Student: I want to learn what makes a binder better against the hemerythrin-like domain-containing protein from Lipomyces. The binder is a 90-residue minibinder. Which surface does it cover?
Target: MALVHNIIIRGWNSMFLQARKLKNADVPDFLNYCQAWYWFVVGHHDSEEAVLFPASRRQRVLRVLWMRMSKTAFHHGLAEMKSYIETGLATPSKYDGDEFVKIFDSFAEAFHSHLTNEPLKLVSLASYNFDMETTRDATTQHALQRYSTTDVLPILWYNLDTKYEGGIWEDFPPLPAPVKWGMVNVMGWWRSNWWCFSSCSSSLVEREELYCLRKEY
Starting binder: MDWIEERAKEMLKAMMAGDAEKLIDLQLDFFLRFIKEKLNGDKTGLSEAQKERLKKIIDVMVMYTAETGDEERLDRFLDLKERFEELLGQ

Folding the sequences together gives this model.
Amino acid sequence: MALVHNIIIRGWNSMFLQARKLKNADVPDFLNYCQAWYWFVVGHHDSEEAVLFPASRRQRVLRVLWMRMSKTAFHHGLAEMKSYIETGLATPSKYDGDEFVKIFDSFAEAFHSHLTNEPLKLVSLASYNFDMETTRDATTQHALQRYSTTDVLPILWYNLDTKYEGGIWEDFPPLPAPVKWGMVNVMGWWRSNWWCFSSCSSSLVEREELYCLRKEY
Amino acid sequence: MDWIEERAKEMLKAMMAGDAEKLIDLQLDFFLRFIKEKLNGDKTGLSEAQKERLKKIIDVMVMYTAETGDEERLDRFLDLKERFEELLGQ
Repeated sequence: MALVHNIIIRGWNSMFLQARKLKNADVPDFLNYCQAWYWFVVGHHDSEEAVLFPASRRQRVLRVLWMRMSKTAFHHGLAEMKSYIETGLATPSKYDGDEFVKIFDSFAEAFHSHLTNEPLKLVSLASYNFDMETTRDATTQHALQRYSTTDVLPILWYNLDTKYEGGIWEDFPPLPAPVKWGMVNVMGWWRSNWWCFSSCSSSLVEREELYCLRKEY
Repeated sequence: MDWIEERAKEMLKAMMAGDAEKLIDLQLDFFLRFIKEKLNGDKTGLSEAQKERLKKIIDVMVMYTAETGDEERLDRFLDLKERFEELLGQ
């Protein structure tokens, strides 16, 4: 499986499983984590559309049409999620985890089908949008100018499980261990309260328990 | 924060190009500037957890630059370590 797709799926699961379990005081930090995930996904998805747009003709038309229908539901679900996150950040006291979970449920099949049907190659960090300004629409570029790399890129590190697929990602990125440790730990310097909701620790392995699901929460 | 964003973009480009040597250099220079900036700031602006994280980063980078023979960066990290200890009374 593509490394980036698994990061996105772990992030999805971390949000979905915790959405109903939040203490009221944690709602803003949780929703900021969800917003960072949203922008990471948008950057990845837009890059794949620009690079992997197949010219479909007669024999592939049915496959493309089916994928287009799934893609439409995927974009609609993400737009609903973004809108709910923004409303909740503006008025955290109105956050309702049951309503947020309904949004996840409304497009969960389209989300997973879309990620499964994309190419299985390793997707580079170039899928992250800062290097693709010439291929993105103005709305997406405007939104991303509001968020720094330090607000979004930690989604990569704190949902990366290097043990996945028999440990083939154990050496990613190819840096000496002390330098990699420093990079991962400095990326968590900003917005440290956001990253406690992630699926993976700074050791780049999946947490035994998600933060809101711990008995001591 | 503009310099941090520009450095993050440079590091992503080096990672995409597979240029591990450049990525290491960018990261080490980032740590030197980042630590220096945090030590020059208002002392009351660092939490105890942030101070502990800063101490660990400095110690790890001193060890790494010593082990790799990067004498110039080693000296700079040692200067930052001394300044860190003066700031916190350690």

Tutor: It covers a mostly greasy surface rich in tryptophan. The binder's helix 1 runs from the target's polar S148 and T149 towards W157, F172 and P173. Helix 2 lies over L175, V179, M183 and V186, and helix 3 over P178, W181 and W189. Everything here, structures and outcomes alike, is what a prediction model expects. None of it has been measured, and real binding may differ.

Student: Trial 1 makes M1W, in the loop before helix 1, and M15W, in helix 1. What happens?

Tutor: Predicted binding is reduced, so the starting design remains the running best. M1 sits on the target's W190, and M15 on W157, F172 and P173. Neither new tryptophan is placed reliably by the model, so contacts can't explain the result. Excess bulk is one possible inference.

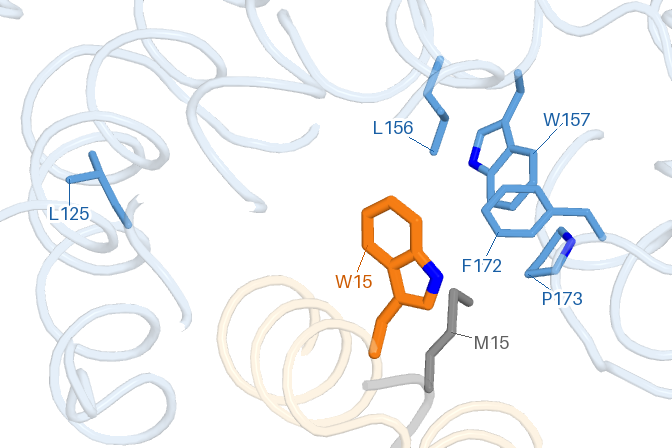
M15W near target residues W157, F172 and P173, with the old side chain in gray, the new one in orange and the target in blue. Dashes in these pictures mark polar contacts in a single prediction; only those that persist from model to model count as bonds in the text.

Student: Trial 2 starts again from that design, with A8N and M11L, both in helix 1.

Tutor: Predicted affinity is much higher, and this becomes the running best. N8 touches the target's T149, just as A8 did, and position 11 has no lasting contact before or after. Nearby, M16 gains T140 and L23 gains P174, while E5 loses S148. Asparagine's polarity probably suits T149, but such small changes don't fully explain so large a gain.

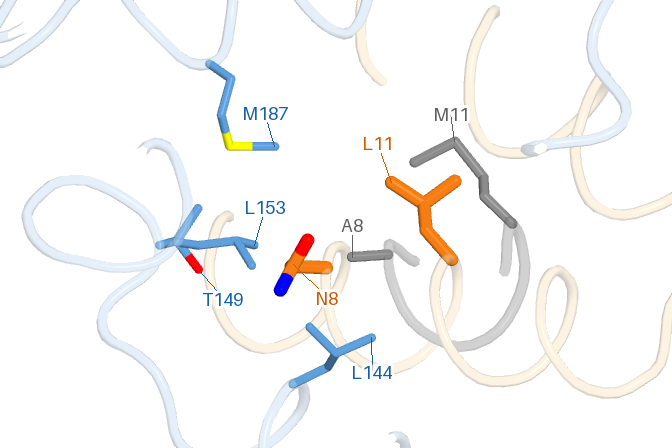
A8N and M11L beside target residues L144, T149, L153 and M187.

Student: Trial 3 adds M15F in helix 1, K22R in helix 2 and A49R in helix 3.

Tutor: Predicted binding is improved, and all three mutations are carried forward. F15 leaves the target's W157 but keeps F172 and P173 and adds P174. An aromatic ring plausibly suits that patch. R22 touches nothing lasting, and R49 only grazes N193. The three came together, so none can claim the credit.

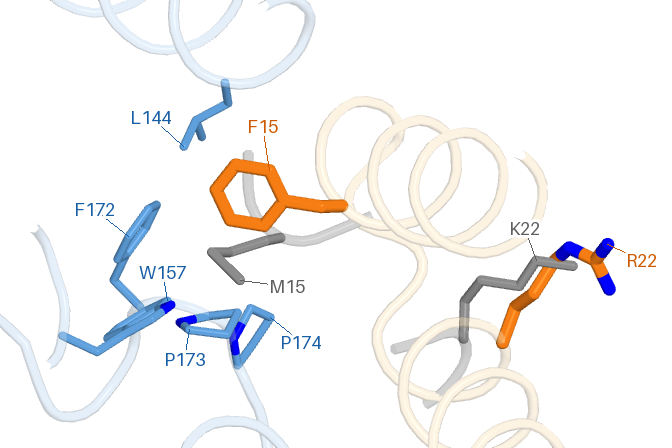
M15F and K22R, with target residues W157, F172, P173 and P174 among those drawn.

Student: In trial 4, the running best takes E5I in helix 1 and K56E in helix 3.

Tutor: The pair is predicted to impair binding, and the running best stands. E5 hydrogen-bonds to T149 of the target, both to its backbone and to the residue itself, whereas I5 has no stable contact. Isoleucine's side chain can't hydrogen-bond, which is a likely part of the loss. E56 also gives up K56's contact with W181.

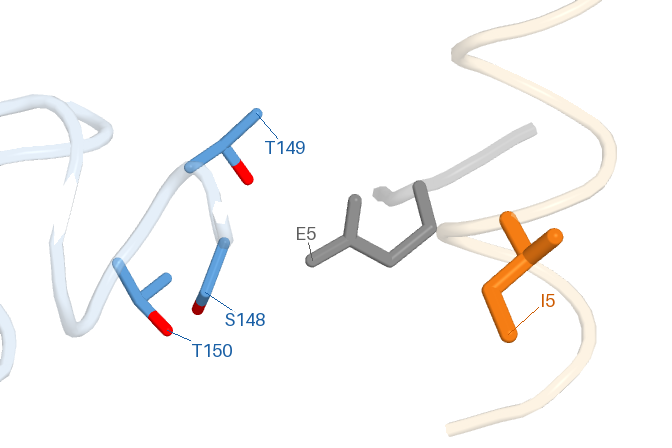
E5I beside target residues S148, T149 and T150.

Student: Trial 5 tries E5M in helix 1, with R49T and I57T in helix 3.

Tutor: This set is predicted to be severely damaging, and it is dropped. None of the three new side chains has a trustworthy position, so there are no new contacts to reason from. At stake were E5's hydrogen bonds to T149 and I57's packing on the target's W181, N185 and V186. Methionine can't replace those hydrogen bonds with its side chain, though that is only a partial inference.

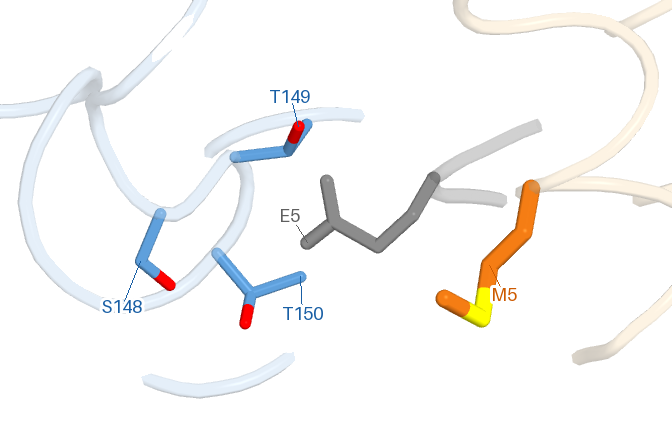
E5M, with the variant laid onto the earlier design's pose, near target residues S148, T149 and T150.

Student: Trial 6 has E5Y in helix 1, and F31M and K38D in helix 2.

Tutor: Predicted affinity is much lower, so the running best is kept. Y5 finds no lasting partner on the target. M31 holds V186 and reaches W181, but loses V179, G182 and M183. D38 still rests on W189. The binder also shifts, taking F15 off F172 and P173. Losing the glutamate's hydrogen bonds to T149 may contribute, but the mutations can't be separated.

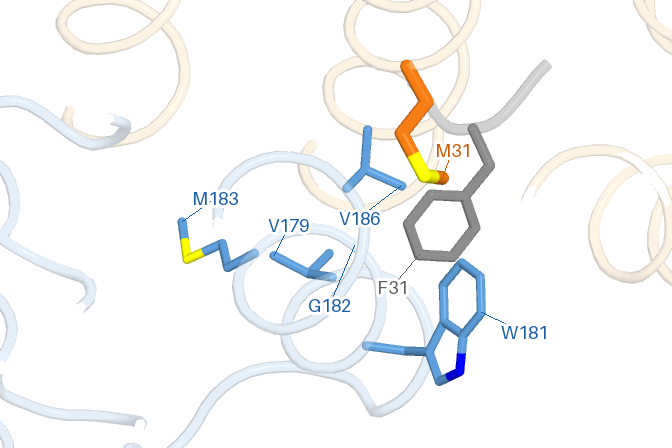
F31M among target residues V179, W181, G182, M183 and V186.

Student: Trial 7 combines M16R in helix 1, Q27Y and F31Y in helix 2, and R49T in helix 3.

Tutor: Predicted binding is greatly reduced, and the running best is unchanged. Yet some contacts look richer: Y27 adds the target's L175, and Y31 keeps all of F31's packing while hydrogen-bonding to the backbone of V179 and M183. Against that, R16 only brushes Q141, T49 touches nothing stable, E5 loses its bonds to T149, and K56 leaves W181. The new polar contacts apparently don't make up for the losses.

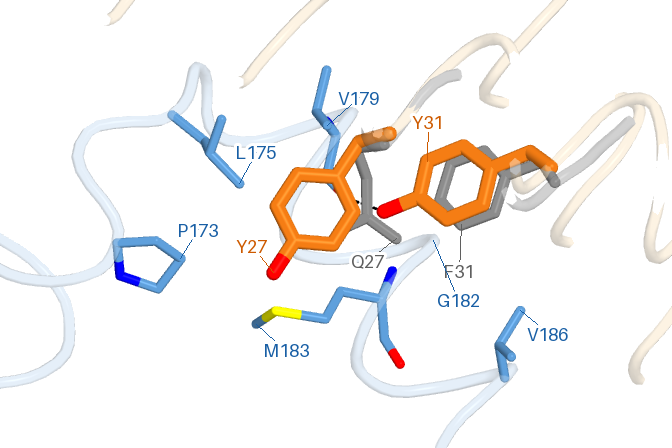
F31Y and Q27Y, with target residues L175, V179, G182, M183 and V186 among those drawn.

Student: Trial 8 tests F15L and M16L in helix 1 with I57V in helix 3.

Tutor: It is predicted to impair binding, so F15, M16 and I57 stay. L15 regains the target's W157 and keeps F172 and P173, but loses P174. L16 moves from Q141 to V123, and V57 keeps W181 while losing N185 and V186. Leucine's lack of an aromatic ring may matter at position 15, though this trial doesn't isolate it.

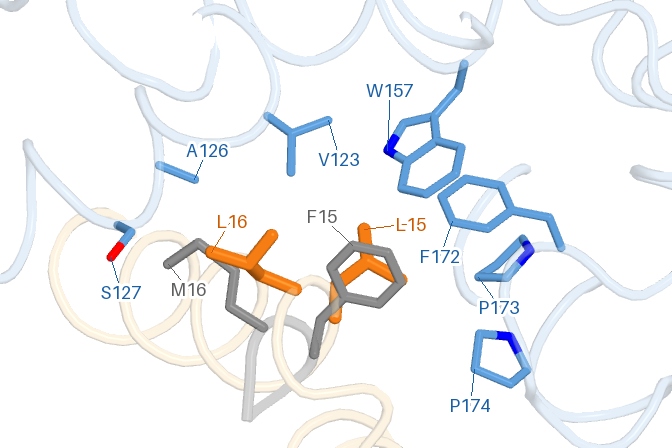
F15L and M16L, with the old binder laid onto the new pose, near target residues V123, W157, F172, P173 and P174.

Student: Trial 9 makes M16L in helix 1 and E37D in helix 2.

Tutor: Predicted binding is essentially unchanged, and the running best isn't replaced. L16 packs on the target's Q141 just as M16 did, and position 37 has no lasting contact either way. Leucine and methionine are both nonpolar and of similar size, which probably explains the tolerance.

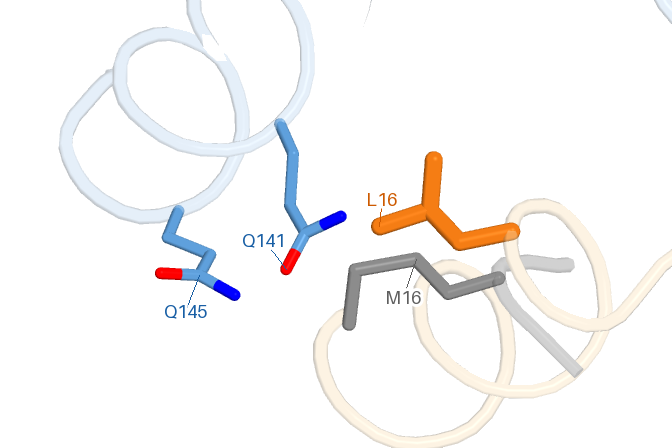
M16L beside target residues Q141 and Q145.

Student: For trial 10, the mutations are E5Q in helix 1 and R49S in helix 3.

Tutor: Predicted affinity is lower, and neither mutation is kept. Q5 packs on the target's L144 instead of hydrogen-bonding to T149, while S49 moves from N193 to W189. The whole binder shifts, and F15 loses P174. Glutamine is polar like glutamate but uncharged, so charge may matter here.

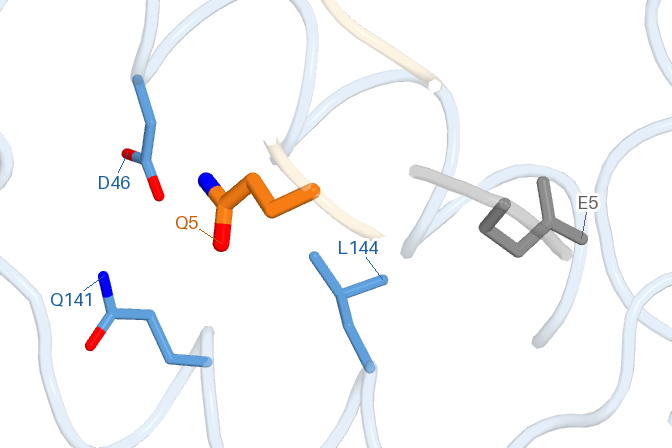
E5Q, with the old binder laid onto the new pose, near target residues D46, Q141 and L144.

Student: Trial 11 brings I4M in helix 1 and L23F in helix 2.

Tutor: The pair is predicted to be tolerated, with no gain to carry forward. M4 keeps the target's W190 but drops T149. F23 keeps L175 and exchanges P174 for M183. Greasy side chains replace greasy ones, which may be why little changes. Notably, E5's hydrogen bonds to T149 disappear here without a predicted penalty.

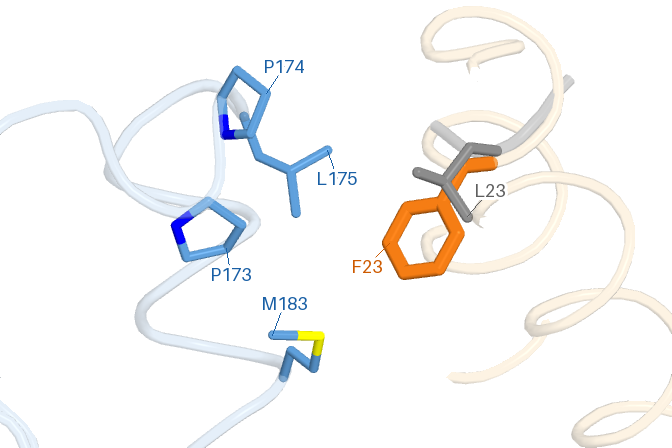
L23F among target residues P173, P174, L175 and M183.

Student: Trial 12 changes E5S in helix 1 and Y64K in helix 3.

Tutor: Predicted binding is far worse, leaving the running best in place. S5 has no stable contact, and K64 loses everything Y64 held on the target: P176, P178 and V179. The binder shifts as well, pulling F15 from F172 and P173. A charged lysine is probably a poor substitute for an aromatic ring beside prolines, but S5 may share the blame.

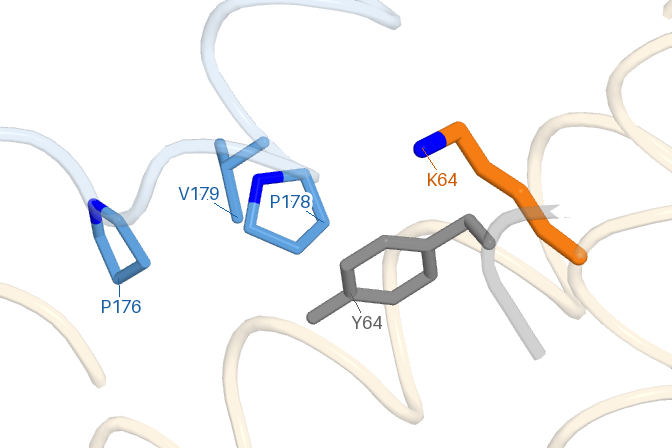
Y64K beside target residues P176, P178 and V179.

Student: Trial 13 puts L28I, F31M and F34I into helix 2.

Tutor: This is predicted to be highly damaging, and all three are discarded. I28 settles on the target's V179, which L28 merely grazed. M31 loses V179 but keeps G182, M183 and V186. I34 keeps V186 but gives up W189 and W190. Losing an aromatic ring beside two tryptophans is a plausible cause, though not an isolated one.

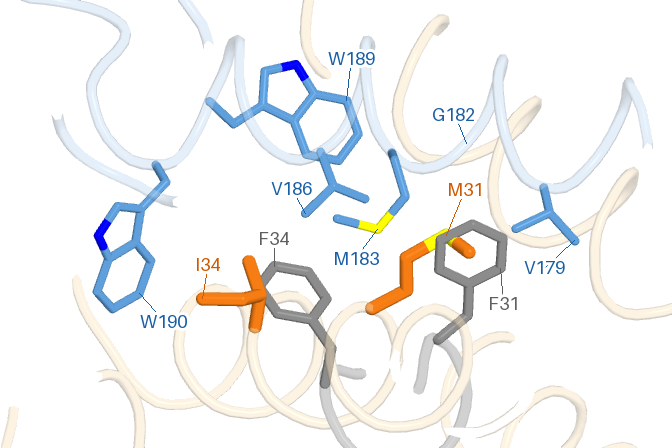
F31M and F34I, with target residues V179, M183, V186, W189 and W190 among those drawn.

Student: Trial 14 makes K9R in helix 1, I24V and L39E in helix 2, and R53I in helix 3.

Tutor: Predicted binding is improved, and the four mutations enter the running best. R9 gains hydrogen bonds to the target backbone at L144, Q145 and Y147, and packs on T149. V24 trades P176 for V179. I53 swaps a hydrogen bond to S192 for packing on N185, W189 and S202, while E39 has no lasting contact. The binder shifts, and L11 now reaches M183 and V186. R9's new polar contacts probably help, but the four can't be ranked.

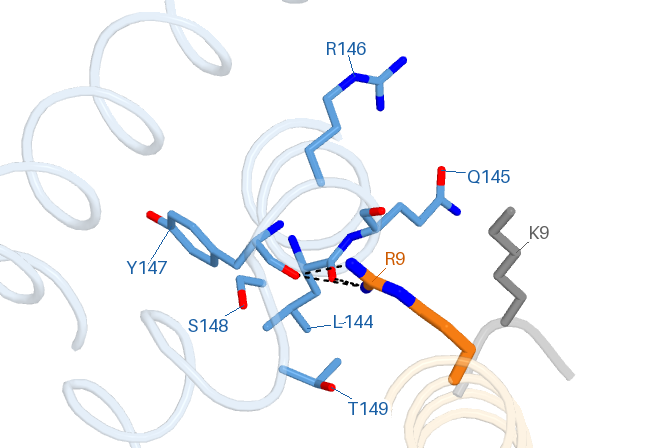
K9R near target residues L144, Q145, R146, Y147, S148 and T149.

Student: On that design, trial 15 makes E10Q in helix 1 and I57V in helix 3.

Tutor: Predicted affinity stays about the same, and the running best is retained. Position 10 has no stable contact before or after. V57 keeps the target's W181 and N185 but loses V186. Valine is smaller than isoleucine yet still nonpolar, which likely makes it an acceptable stand-in.

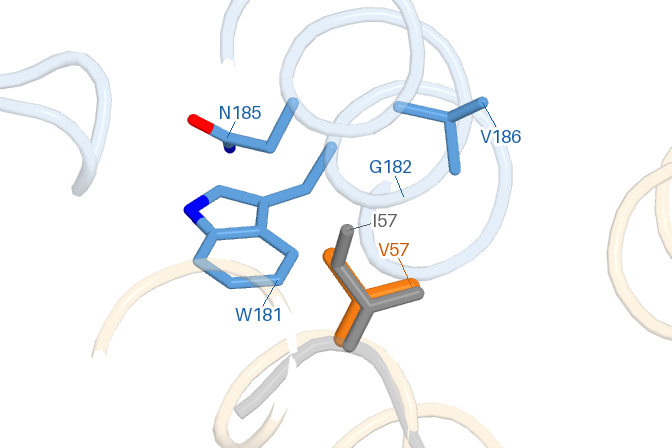
I57V among target residues W181, G182, N185 and V186.

Student: Trial 16 pairs A20L in helix 2 with I57M in helix 3.

Tutor: Predicted binding is reduced, so A20 and I57 remain. The direct contacts don't explain it: L20 keeps the target's P176 and adds L175 and V179, and M57 touches the same three residues as I57. Elsewhere, R49 loses its hydrogen bond to N193 and M61 loses P178. The added bulk may disturb the fit, but that is tentative.

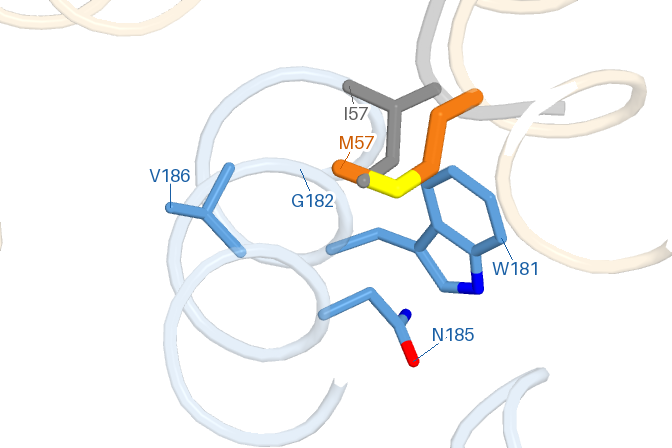
I57M among target residues W181, G182, N185 and V186.

Student: Trial 17 joins M16L in helix 1 with I57V and M63G in helix 3.

Tutor: The set is predicted to be neutral, and the running best doesn't change. L16 keeps M16's contact with the target's L144. V57 holds W181 and V186 but not N185, and position 63 has no lasting contact either way. Again, similar nonpolar side chains seem interchangeable.

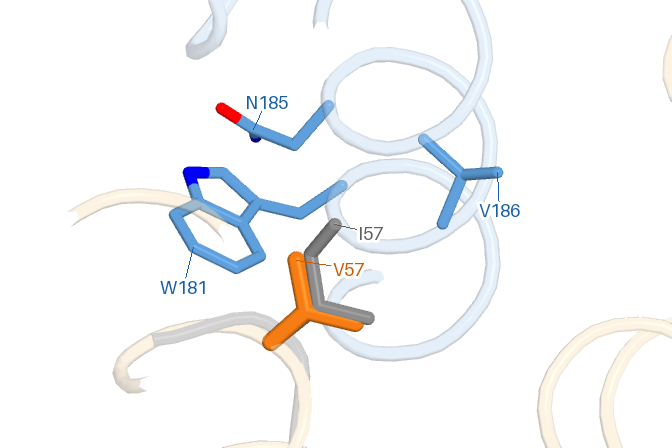
I57V beside target residues W181, N185 and V186.

Student: Which design ends up best, and what does this target want from a binder?

Tutor: The design from trial 14 is the overall best, with predicted binding far better than the start's.
Final binder: MDWIEERNRELLKAFMAGDAERLVDLQLDFFLRFIKEKENGDKTGLSERQKEILKKIIDVMVMYTAETGDEERLDRFLDLKERFEELLGQ

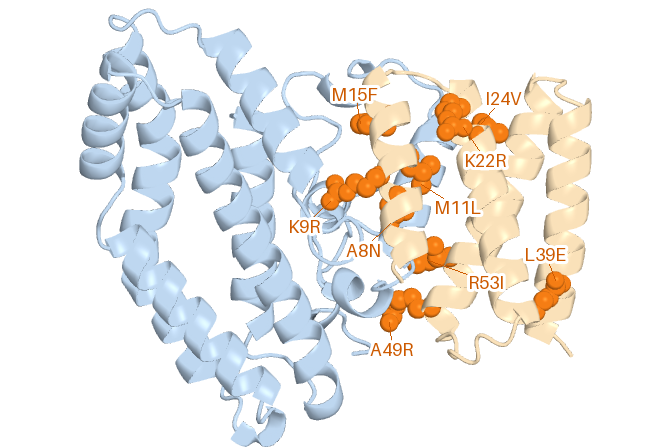
The whole final complex, with the target in pale blue, the binder in pale orange and the side chains that differ from the start as orange spheres.

Student: So what should I take from it?

Tutor: The predictions favor a polar end on helix 1 and a greasy, partly aromatic face elsewhere.

At the polar end, E5 and N8 hydrogen-bond to the target's T149, and R9 to the nearby backbone. Keeping glutamate at 5 looks prudent: isoleucine, methionine, tyrosine, glutamine and serine all appear in weaker predicted designs, though always alongside other mutations. Trial 11 adds doubt, since those bonds vanish there at no predicted cost.

At position 15, phenylalanine is favored over tryptophan or leucine, facing W157, P173 and L175 in the final model. Positions 16 and 57 want nonpolar side chains: leucine is tolerated at 16 and valine at 57, while arginine and threonine there appear only in much weaker sets. Position 20 may prefer to stay small.

In helix 2, F34 on W189 is worth keeping. Changes to F31 also accompany large predicted losses, although it isn't among the final model's listed contacts. In helix 3, I53 and L54 pack on W189, V60 and Y64 cover P178, and R49 reaches N193. Avoid putting a charge where Y64 sits, and be wary of trading aromatic rings for smaller greasy side chains. Most mutations were tested in groups, so treat these as leanings rather than rules.